# Editing a minibinder against a Nonomuraea 2OG-Fe(II) oxygenase

Target, a 2OG-Fe(II) oxygenase from Nonomuraea: MNDISALLYRGRPQWVTDELLAGLVSESQALRPQAQVGERQFYRRGGDAAAAVAFSAELRGLVEQHVKPAAPTHFCDYLYYDREGDGIDPHVDTEEFPLNVLMMLVHEGEERSSNLVLFPSGGPETATPVPLRPGELVLFRANEIIHARSRLAAGERVHLLTFGFRRAAA

Starting binder, 68 residues: DLKAMYNLFVDAFKNMWAEPKTEEGRRNKRLTKELEEAYAAGDDEKTERLLYEVWAAYVKEIIERARR

Here is the predicted structure of the unmutated complex.
Amino acid sequence: MNDISALLYRGRPQWVTDELLAGLVSESQALRPQAQVGERQFYRRGGDAAAAVAFSAELRGLVEQHVKPAAPTHFCDYLYYDREGDGIDPHVDTEEFPLNVLMMLVHEGEERSSNLVLFPSGGPETATPVPLRPGELVLFRANEIIHARSRLAAGERVHLLTFGFRRAAA
Amino acid sequence: DLKAMYNLFVDAFKNMWAEPKTEEGRRNKRLTKELEEAYAAGDDEKTERLLYEVWAAYVKEIIERARR
């Protein structure tokens, strides 16, 4: 893989307003009791607010500034890391979702030490922590770039919204 | 930084090969144990060598799992 940068995009787009972010945070919290138990995380399909973002012209336009043509998929989940030691080990996503958009919703804790970690190429020394503030998002090739979430410290919480995109036929 | 790399990966390696089903997996479990011992002994050269070796095996495994 020839990669000058592991991320295609990082930032807070102008359309991620405080009102939109608050709505996503509120929806994620309302749905938390219905979340499924995963390995060191909980997850729940996004509701109406998440779906509105997933299928918005704004998000698709952002993705297509970097990879065109692209289309959203059915993958639109809230991820909850709520306990000390929660996280996800290094992995790649399946071929169904070669592009991933990951938005930070909530990051609380005294230390706030847990990060998305990317491994762009090479050996383990390429590990690159990507701190995000609520409302910021990243776009990356999740089927190609090895990535993880480092372990939560005691009292830390991390809630995210992720969207899977695919290449579309021209 | 070797300590940061070790702490980032060692539990993932142990989790990947907790119950290996193949000879390759059993070898990687042994290498992960050797890595832990080298780190505890302060043997930085061996720790780094094993980190890279076990990481390569780990990457092979995660790619294979993503394709199944």

The site is mostly loops. Binder helices 1 and 3 cover a nonpolar patch formed by the target's Pro90, Phe119, Pro124 and Ile146, bordered by its charged Asp89, Glu125 and Arg151. All structures and outcomes here are computed, so a prediction rather than an experiment decides each verdict.

Each step is made on, and compared with, the best design so far, and its edits carry forward only where stated. Edited residues and those numbered up to 68 are the binder's unless marked otherwise. Their contact partners are the target's.

## Step 1

The edits are Leu8 to Met, Tyr52 to Ala and Tyr58 to Phe. Leu8 rests on Phe119, Tyr52 lies against Pro124 and hydrogen-bonds to Glu125, and Tyr58 hydrogen-bonds to the Pro90 backbone.

Predicted binding is much weaker. Met8 adds Ala127, but Ala52 loses hold of the target and Phe58 keeps only nonpolar contact with Pro90. Losing the tyrosine hydrogen bonds is a likely cause.

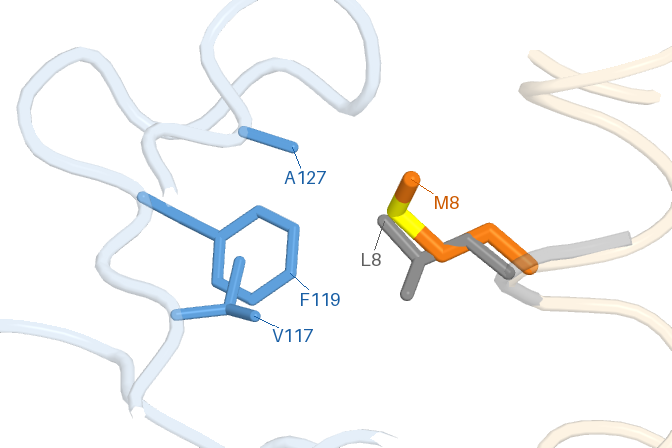
Leu8 to Met near target Val117, Phe119 and Ala127, with the old side chain gray, the new one orange and target residues blue. Dashes in these pictures mark polar contacts in a single prediction; the text counts only contacts that most of the models share.

## Step 2

Phe9, against Phe119 and Pro124, changes to Tyr. Leu51, which grazes Pro124, changes to Phe.

This design is expected to be a stronger binder, and both edits carry forward. Tyr9 also reaches Pro90, Phe51 settles on Pro124, and Arg67 gains a salt bridge to Glu95. Fuller coverage of the prolines may help, though neither edit is tested alone.

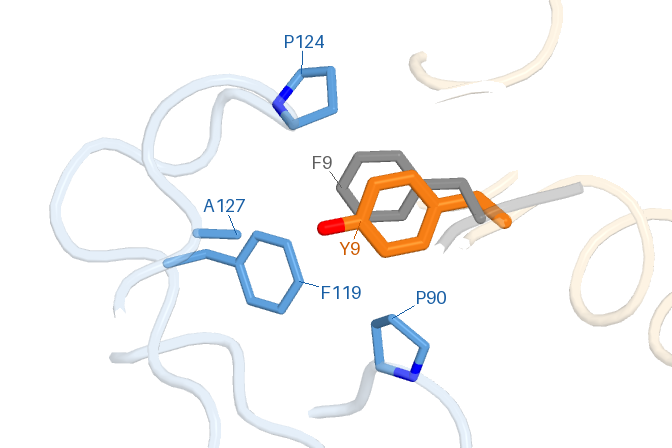
Phe9 to Tyr, with target Pro90, Phe119, Pro124 and Ala127.

## Step 3

This step makes Met5 to Tyr, Ala40 to Glu and Val59 to Lys. Met5 touches Pro124 and Glu125, Ala40 is off the interface, and Val59 meets Ile146.

Predicted binding is about the same. Tyr5 shifts to Val117, Ala127 and Pro129, while Lys59 still meets Ile146. Tyr9 loses Pro90 and Phe51 loses Pro124, so gains and losses may cancel.

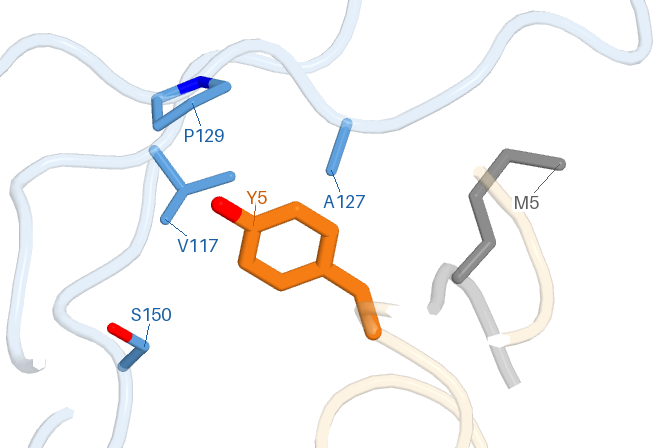
Met5 to Tyr near target Val117, Ala127, Pro129 and Ser150, with the old binder laid onto the new pose.

## Step 4

The edits are Tyr9 to His, Asn15 to Val and Val59 to Arg. Tyr9 spans Pro90, Phe119 and Pro124, Val59 touches Ile146, and Asn15 brushes the target's Glu39, Asp89 and Arg151.

The variant is predicted to bind far more weakly. His9 keeps only Phe119, Val15 just skims target Glu39, and Arg59 adds Gly122. A smaller, more polar ring at 9 probably covers the nonpolar patch poorly.

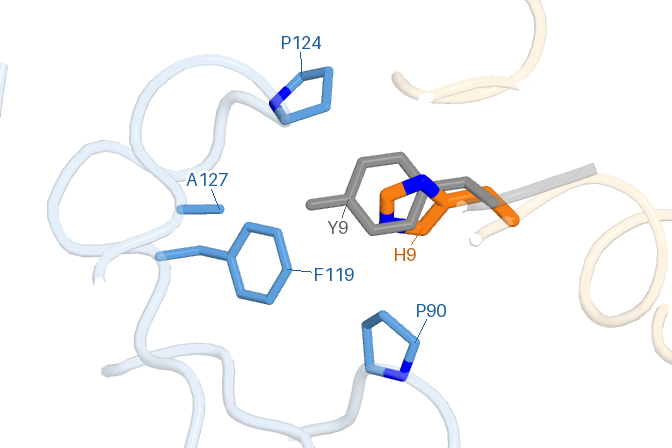
Tyr9 to His, with target Pro90, Phe119, Pro124 and Ala127.

## Step 5

Here the edits are Tyr52 to Trp, Ala66 to Ser and Arg68 to Asp. Tyr52 touches Pro124 and bonds to Glu125, Ala66 rests on Val92, and Arg68 grazes Thr94 and Glu96.

The predicted effect is strongly negative. Trp52 keeps Pro124 but loses the hydrogen bond, which a new backbone bond between Ser66 and Glu95 apparently cannot offset. Asp68 makes no lasting contact and may be repelled by this acidic loop.

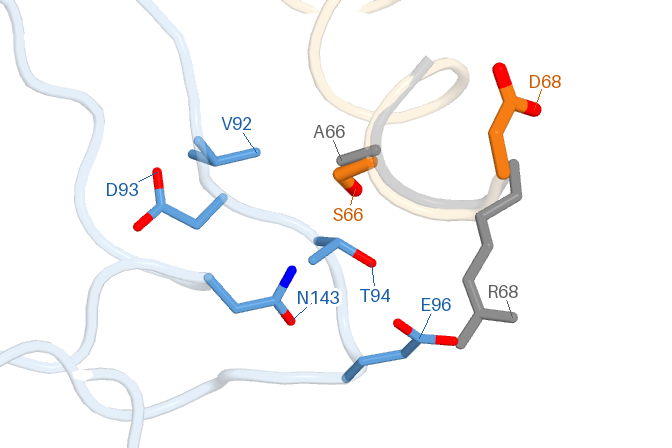
Ala66 to Ser and Arg68 to Asp, with target Val92, Asp93, Thr94, Glu96 and Asn143.

## Step 6

This step makes Tyr9 to Met, Ala12 to Val and Tyr58 to Ile. Tyr9 covers Pro90, Phe119 and Pro124, Ala12 sits against Asp89, and Tyr58 bonds to the Pro90 backbone.

A much weaker binder is expected. The complex cannot be modelled reliably, so new contacts are unknown. Removing both rings from Pro90 and crowding Asp89 are plausible causes.

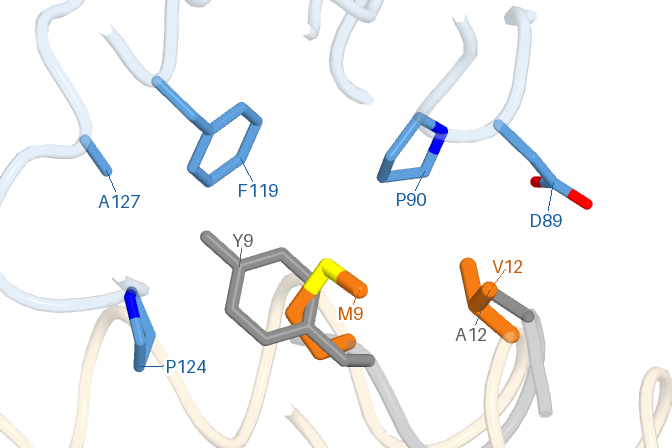
Tyr9 to Met and Ala12 to Val, with target Asp89, Pro90, Phe119, Pro124 and Ala127.

## Step 7

Ile62, against His91 and Ile146, changes to Tyr. Arg68, in light contact with Thr94 and Glu96, changes to Ser.

Predicted binding is far weaker, and the binder's placement is uncertain. Tyrosine may not fit the space that isoleucine fills, although losing the positive charge at 68 could also matter.

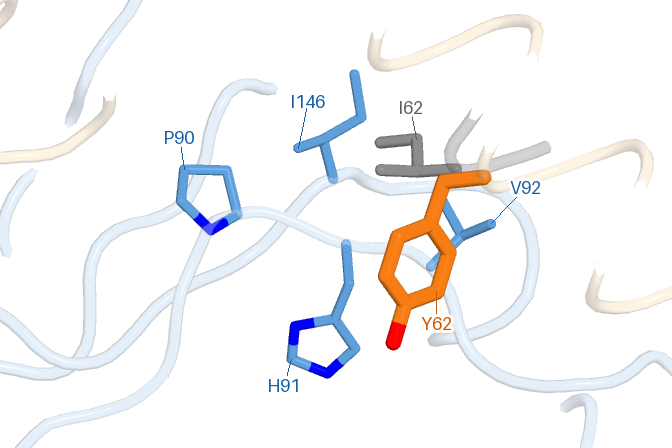
Ile62 to Tyr, with target Pro90, His91, Val92 and Ile146.

## Step 8

The edits are Met5 to Phe, Tyr9 to Phe and Leu35 to Ile. Met5 touches Pro124 and Glu125, Tyr9 spans Pro90, Phe119 and Pro124, and Leu35 is off the interface.

The design is predicted to bind more tightly and becomes the best design so far. Phe5 lies on Val117, Ala127 and Pro129, and Phe9 keeps Phe119 and Pro124. Leu2 gains Pro124, Asn7 gains Arg151 and Leu8 gains Pro90, while Phe51 leaves Pro124.

Helix 1 seems better seated overall. Tyr5 reached the same patch in step 3 without a net gain, so that contact alone may not be enough.

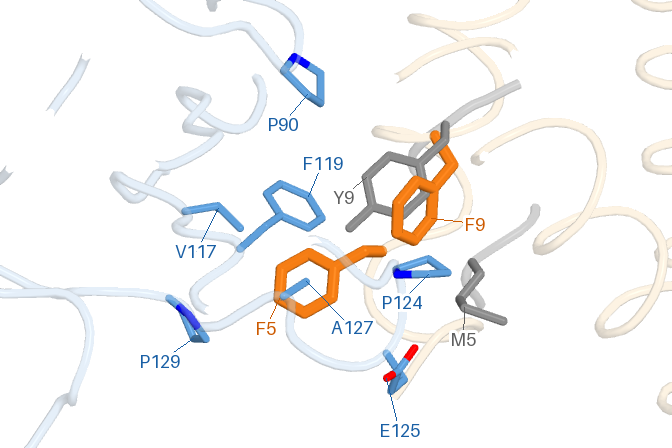
Tyr9 to Phe and Met5 to Phe, with target Pro90, Val117, Phe119, Pro124, Glu125, Ala127 and Pro129.

## Step 9

This step makes Phe9 to Met, Asp11 to Glu and Ala66 to Gln. Phe9 touches Phe119 and Pro124, Asp11 forms a salt bridge with Arg151, and Ala66 skims the loop from Val92 to Glu95.

The predicted effect is negative. Glu11 preserves the bridge and Gln66 meets Val92 and Thr94, but Met9 loses Phe119 and Asn7 loses Arg151. The missing contact between aromatic rings is a likely cost.

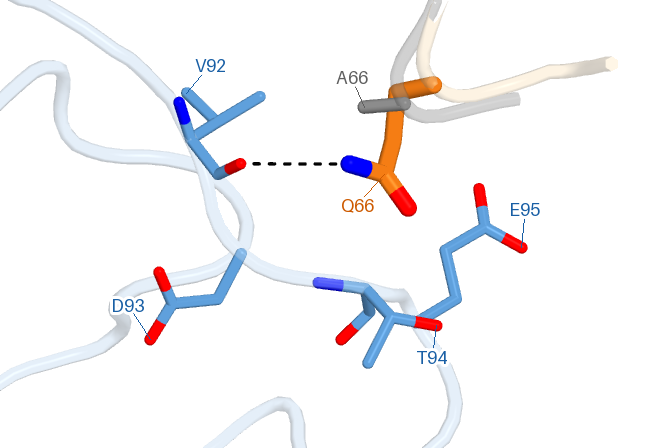
Ala66 to Gln, with target Val92, Asp93, Thr94 and Glu95.

## Step 10

The edits are Asn15 to Asp, Ile35 to Leu and Val59 to Arg. Asn15 hydrogen-bonds to Asp89, Ile35 is away from the target, and Val59 touches Ile146.

This variant is expected to be a much weaker binder. Arg59 keeps Ile146. Asp15 forms salt bridges with the target's Arg40 and Arg151, but also puts a negative charge beside Asp89. Repulsion may unsettle helix 1, where Leu2, Asn7 and Leu8 all lose contacts.

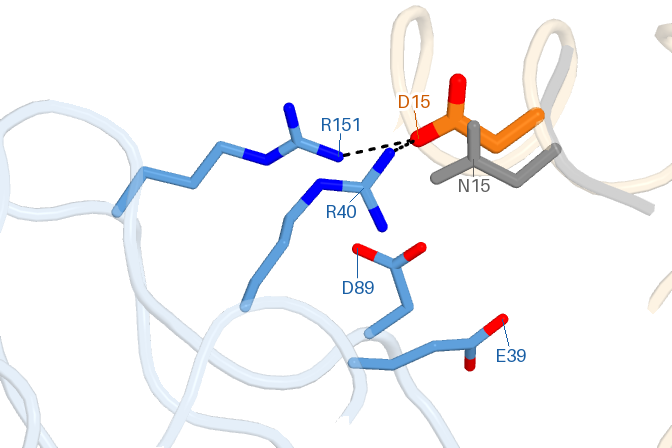
Asn15 to Asp, with target Glu39, Arg40, Asp89 and Arg151.

## Step 11

Here the edits are Tyr6 to Phe, Tyr52 to Leu and Val59 to Lys. Tyr6 is off the interface, Tyr52 touches Pro124 and bonds to Glu125, and Val59 meets Ile146.

Predicted binding is weaker. Leu52 keeps only Pro124, Lys59 adds Gly122, and Arg67 loses its bridge to Glu95. Since Lys59 appeared tolerated in step 3, the lost Glu125 hydrogen bond is the likelier cause.

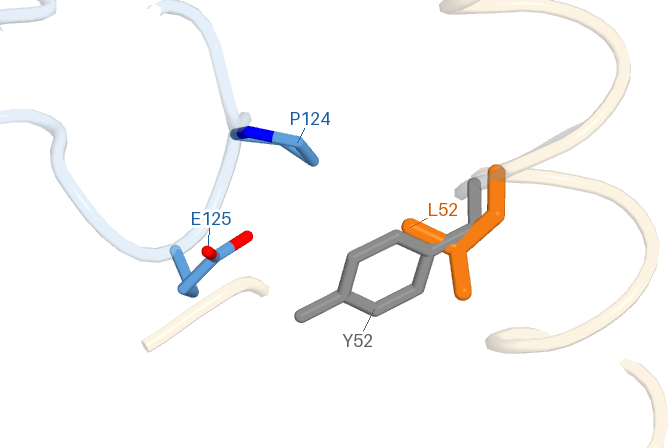
Tyr52 to Leu, with target Pro124 and Glu125.

## Step 12

This step makes Leu8 to Tyr, Phe9 to Arg and Ala66 to Pro. Leu8 nestles among Pro90, Val117 and Ala148, Phe9 touches Phe119 and Pro124, and Ala66 grazes the Val92 loop.

The design is predicted to bind much more weakly. Tyr8 moves to Ser150, Arg9 trades its packing for a hydrogen bond to the Pro124 backbone, and Pro66 meets Val92 and Thr94. Phe5 also slips off Val117 and Ala127. These polar replacements probably disrupt helix 1's nonpolar face.

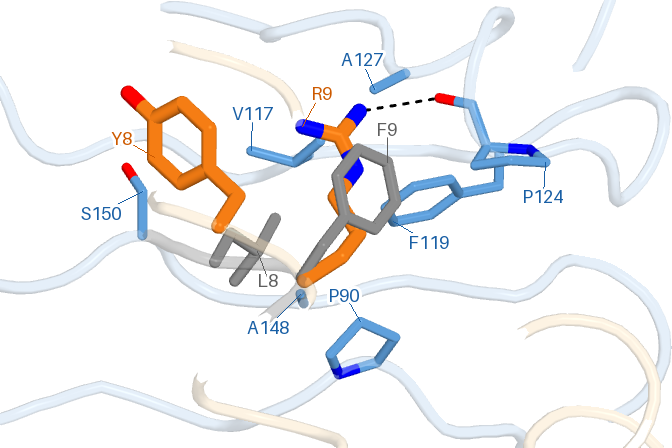
Leu8 to Tyr and Phe9 to Arg, with target Pro90, Val117, Phe119, Pro124, Ala127, Ala148 and Ser150.

## Step 13

The edits are Lys3 to Phe, Phe51 to Leu and Ala57 to Ser. None of the old residues holds a lasting contact with the target.

The predicted effect is positive, and all three carry forward. The new residues also stay off the target, and Arg67 loses its bridge to Glu95. The contacts do not explain the gain.

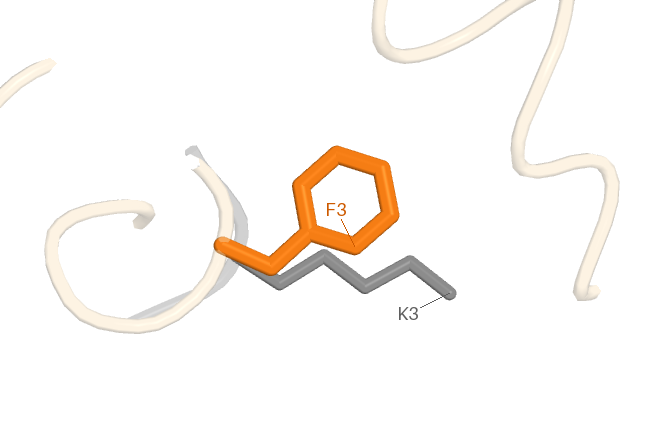
Lys3 to Phe, with no target residue close enough to draw.

## Step 14

This step makes Leu8 to Phe, Tyr52 to His and Ile62 to Asp. Leu8 touches Pro90, Val117, Phe119 and Ala148, Tyr52 meets Pro124 and Glu125, and Ile62 lies against His91 and Ile146.

Predicted binding is much weaker, with no dependable model of the complex. A charge against Ile146 is probably costly, and extra bulk at 8 or shorter reach at 52 could contribute.

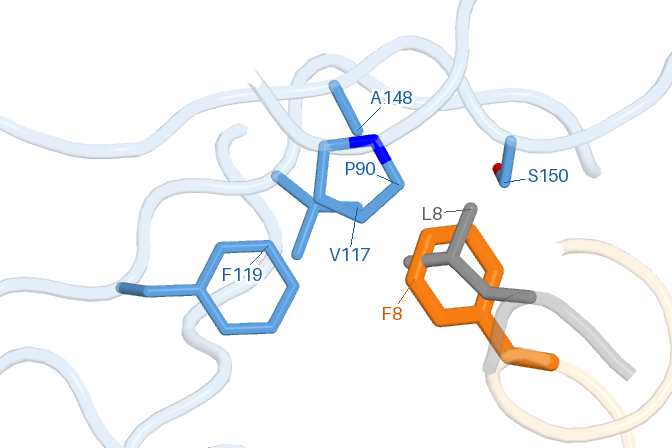
Leu8 to Phe, with target Pro90, Val117, Phe119, Ala148 and Ser150.

## Step 15

The edits are Phe9 to Lys, Asp11 to Glu and Ile62 to Val. Phe9 rests on Phe119 and Pro124, Asp11 pairs with Arg151, and Ile62 touches His91 and Ile146.

A far weaker binder is expected, and its position is unresolved. Glu11 kept the salt bridge in step 9, so suspicion falls mainly on lysine in the nonpolar patch, and perhaps on the smaller Val62.

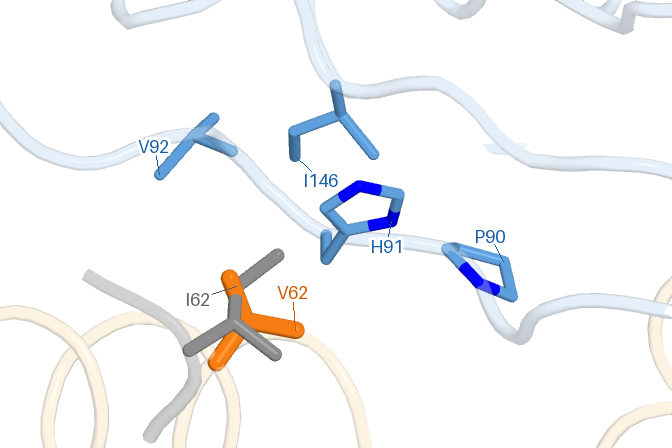
Ile62 to Val, with target Pro90, His91, Val92 and Ile146.

## Step 16

Here the edits are Leu2 to Tyr, Ala12 to Tyr and Trp55 to Phe. Leu2 touches Pro124, and Ala12 sits against Asp89 and Pro90. Trp55 spans Pro90, Phe119, Pro124 and Ile146 and hydrogen-bonds to the Gly122 backbone.

The predicted effect is strongly negative, and no trustworthy arrangement emerges. Phenylalanine covers less surface and cannot donate that hydrogen bond, while Tyr12 may clash with the Asp89 loop.

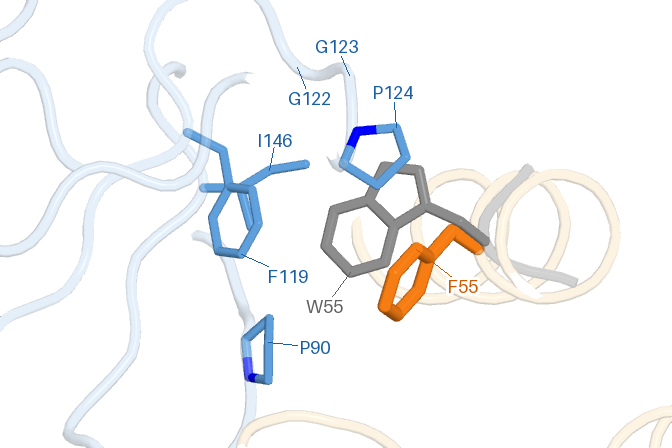
Trp55 to Phe near target Pro90, Phe119, Gly122, Gly123, Pro124 and Ile146, with the variant laid onto the earlier design's pose.

## Step 17

Ala12, against Asp89 and Pro90, changes to Ser. Tyr58, which lies on Pro90 and bonds to its backbone, changes to Lys.

The variant is predicted to bind far more weakly, and cannot be placed with confidence. Both edits put more polar side chains beside Pro90, and lysine probably cannot match tyrosine's combination of ring and hydroxyl.

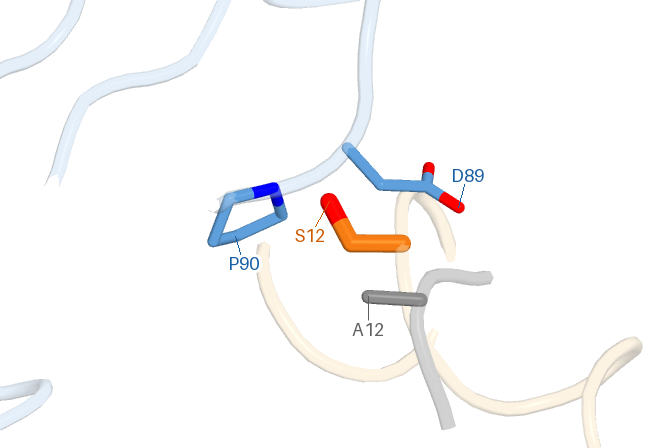
Ala12 to Ser, with target Asp89 and Pro90.

## What this target wants from a binder

The best design overall comes from step 13: DLFAFYNLFVDAFKNMWAEPKTEEGRRNKRLTKEIEEAYAAGDDEKTERLLYEVWASYVKEIIERARR

It has a confidently modelled interface and is expected to be a much stronger binder than the start. The net edits are Lys3 to Phe, Met5 to Phe, Leu35 to Ile and Ala57 to Ser, of which only Phe5 touches the target.

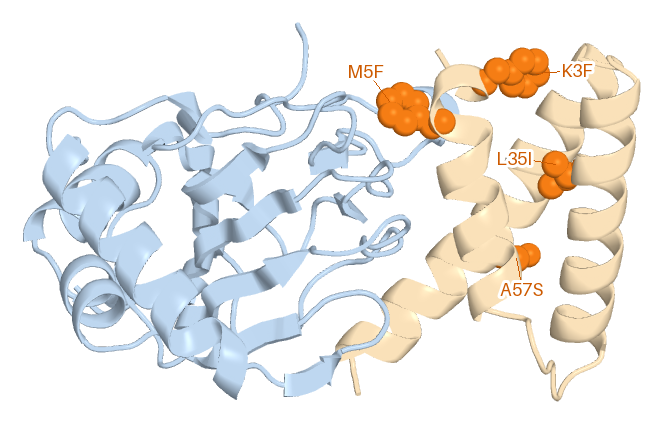
The whole final complex, with the target pale blue, the binder pale orange and side chains that differ from the start as orange spheres.

Edits always came in groups, so preferences at single positions are inferences. On helix 1, the predictions favor a nonpolar face: Phe5 on Val117, Ala127 and Pro129, Leu8 between Pro90 and Val117, Phe or Tyr at 9 over Phe119 and Pro124, and a small Ala12 against Asp89 and Pro90. At the edge they favor an acid at 11 for Arg151 and a neutral Asn15 for Asp89.

On helix 3, they favor rings that also donate hydrogen bonds: Tyr52 to Glu125, Trp55 to the Gly122 backbone and Tyr58 to the Pro90 backbone. Val59 and Ile62 cover Ile146.

The predictions argue against charged or less hydrophobic residues at 9, added bulk at 8 or 12, and an acid beside Asp89. Replacements for Tyr52, Trp55, Tyr58 or Ile62 are also best avoided, since every variant that changes one is predicted to bind more weakly.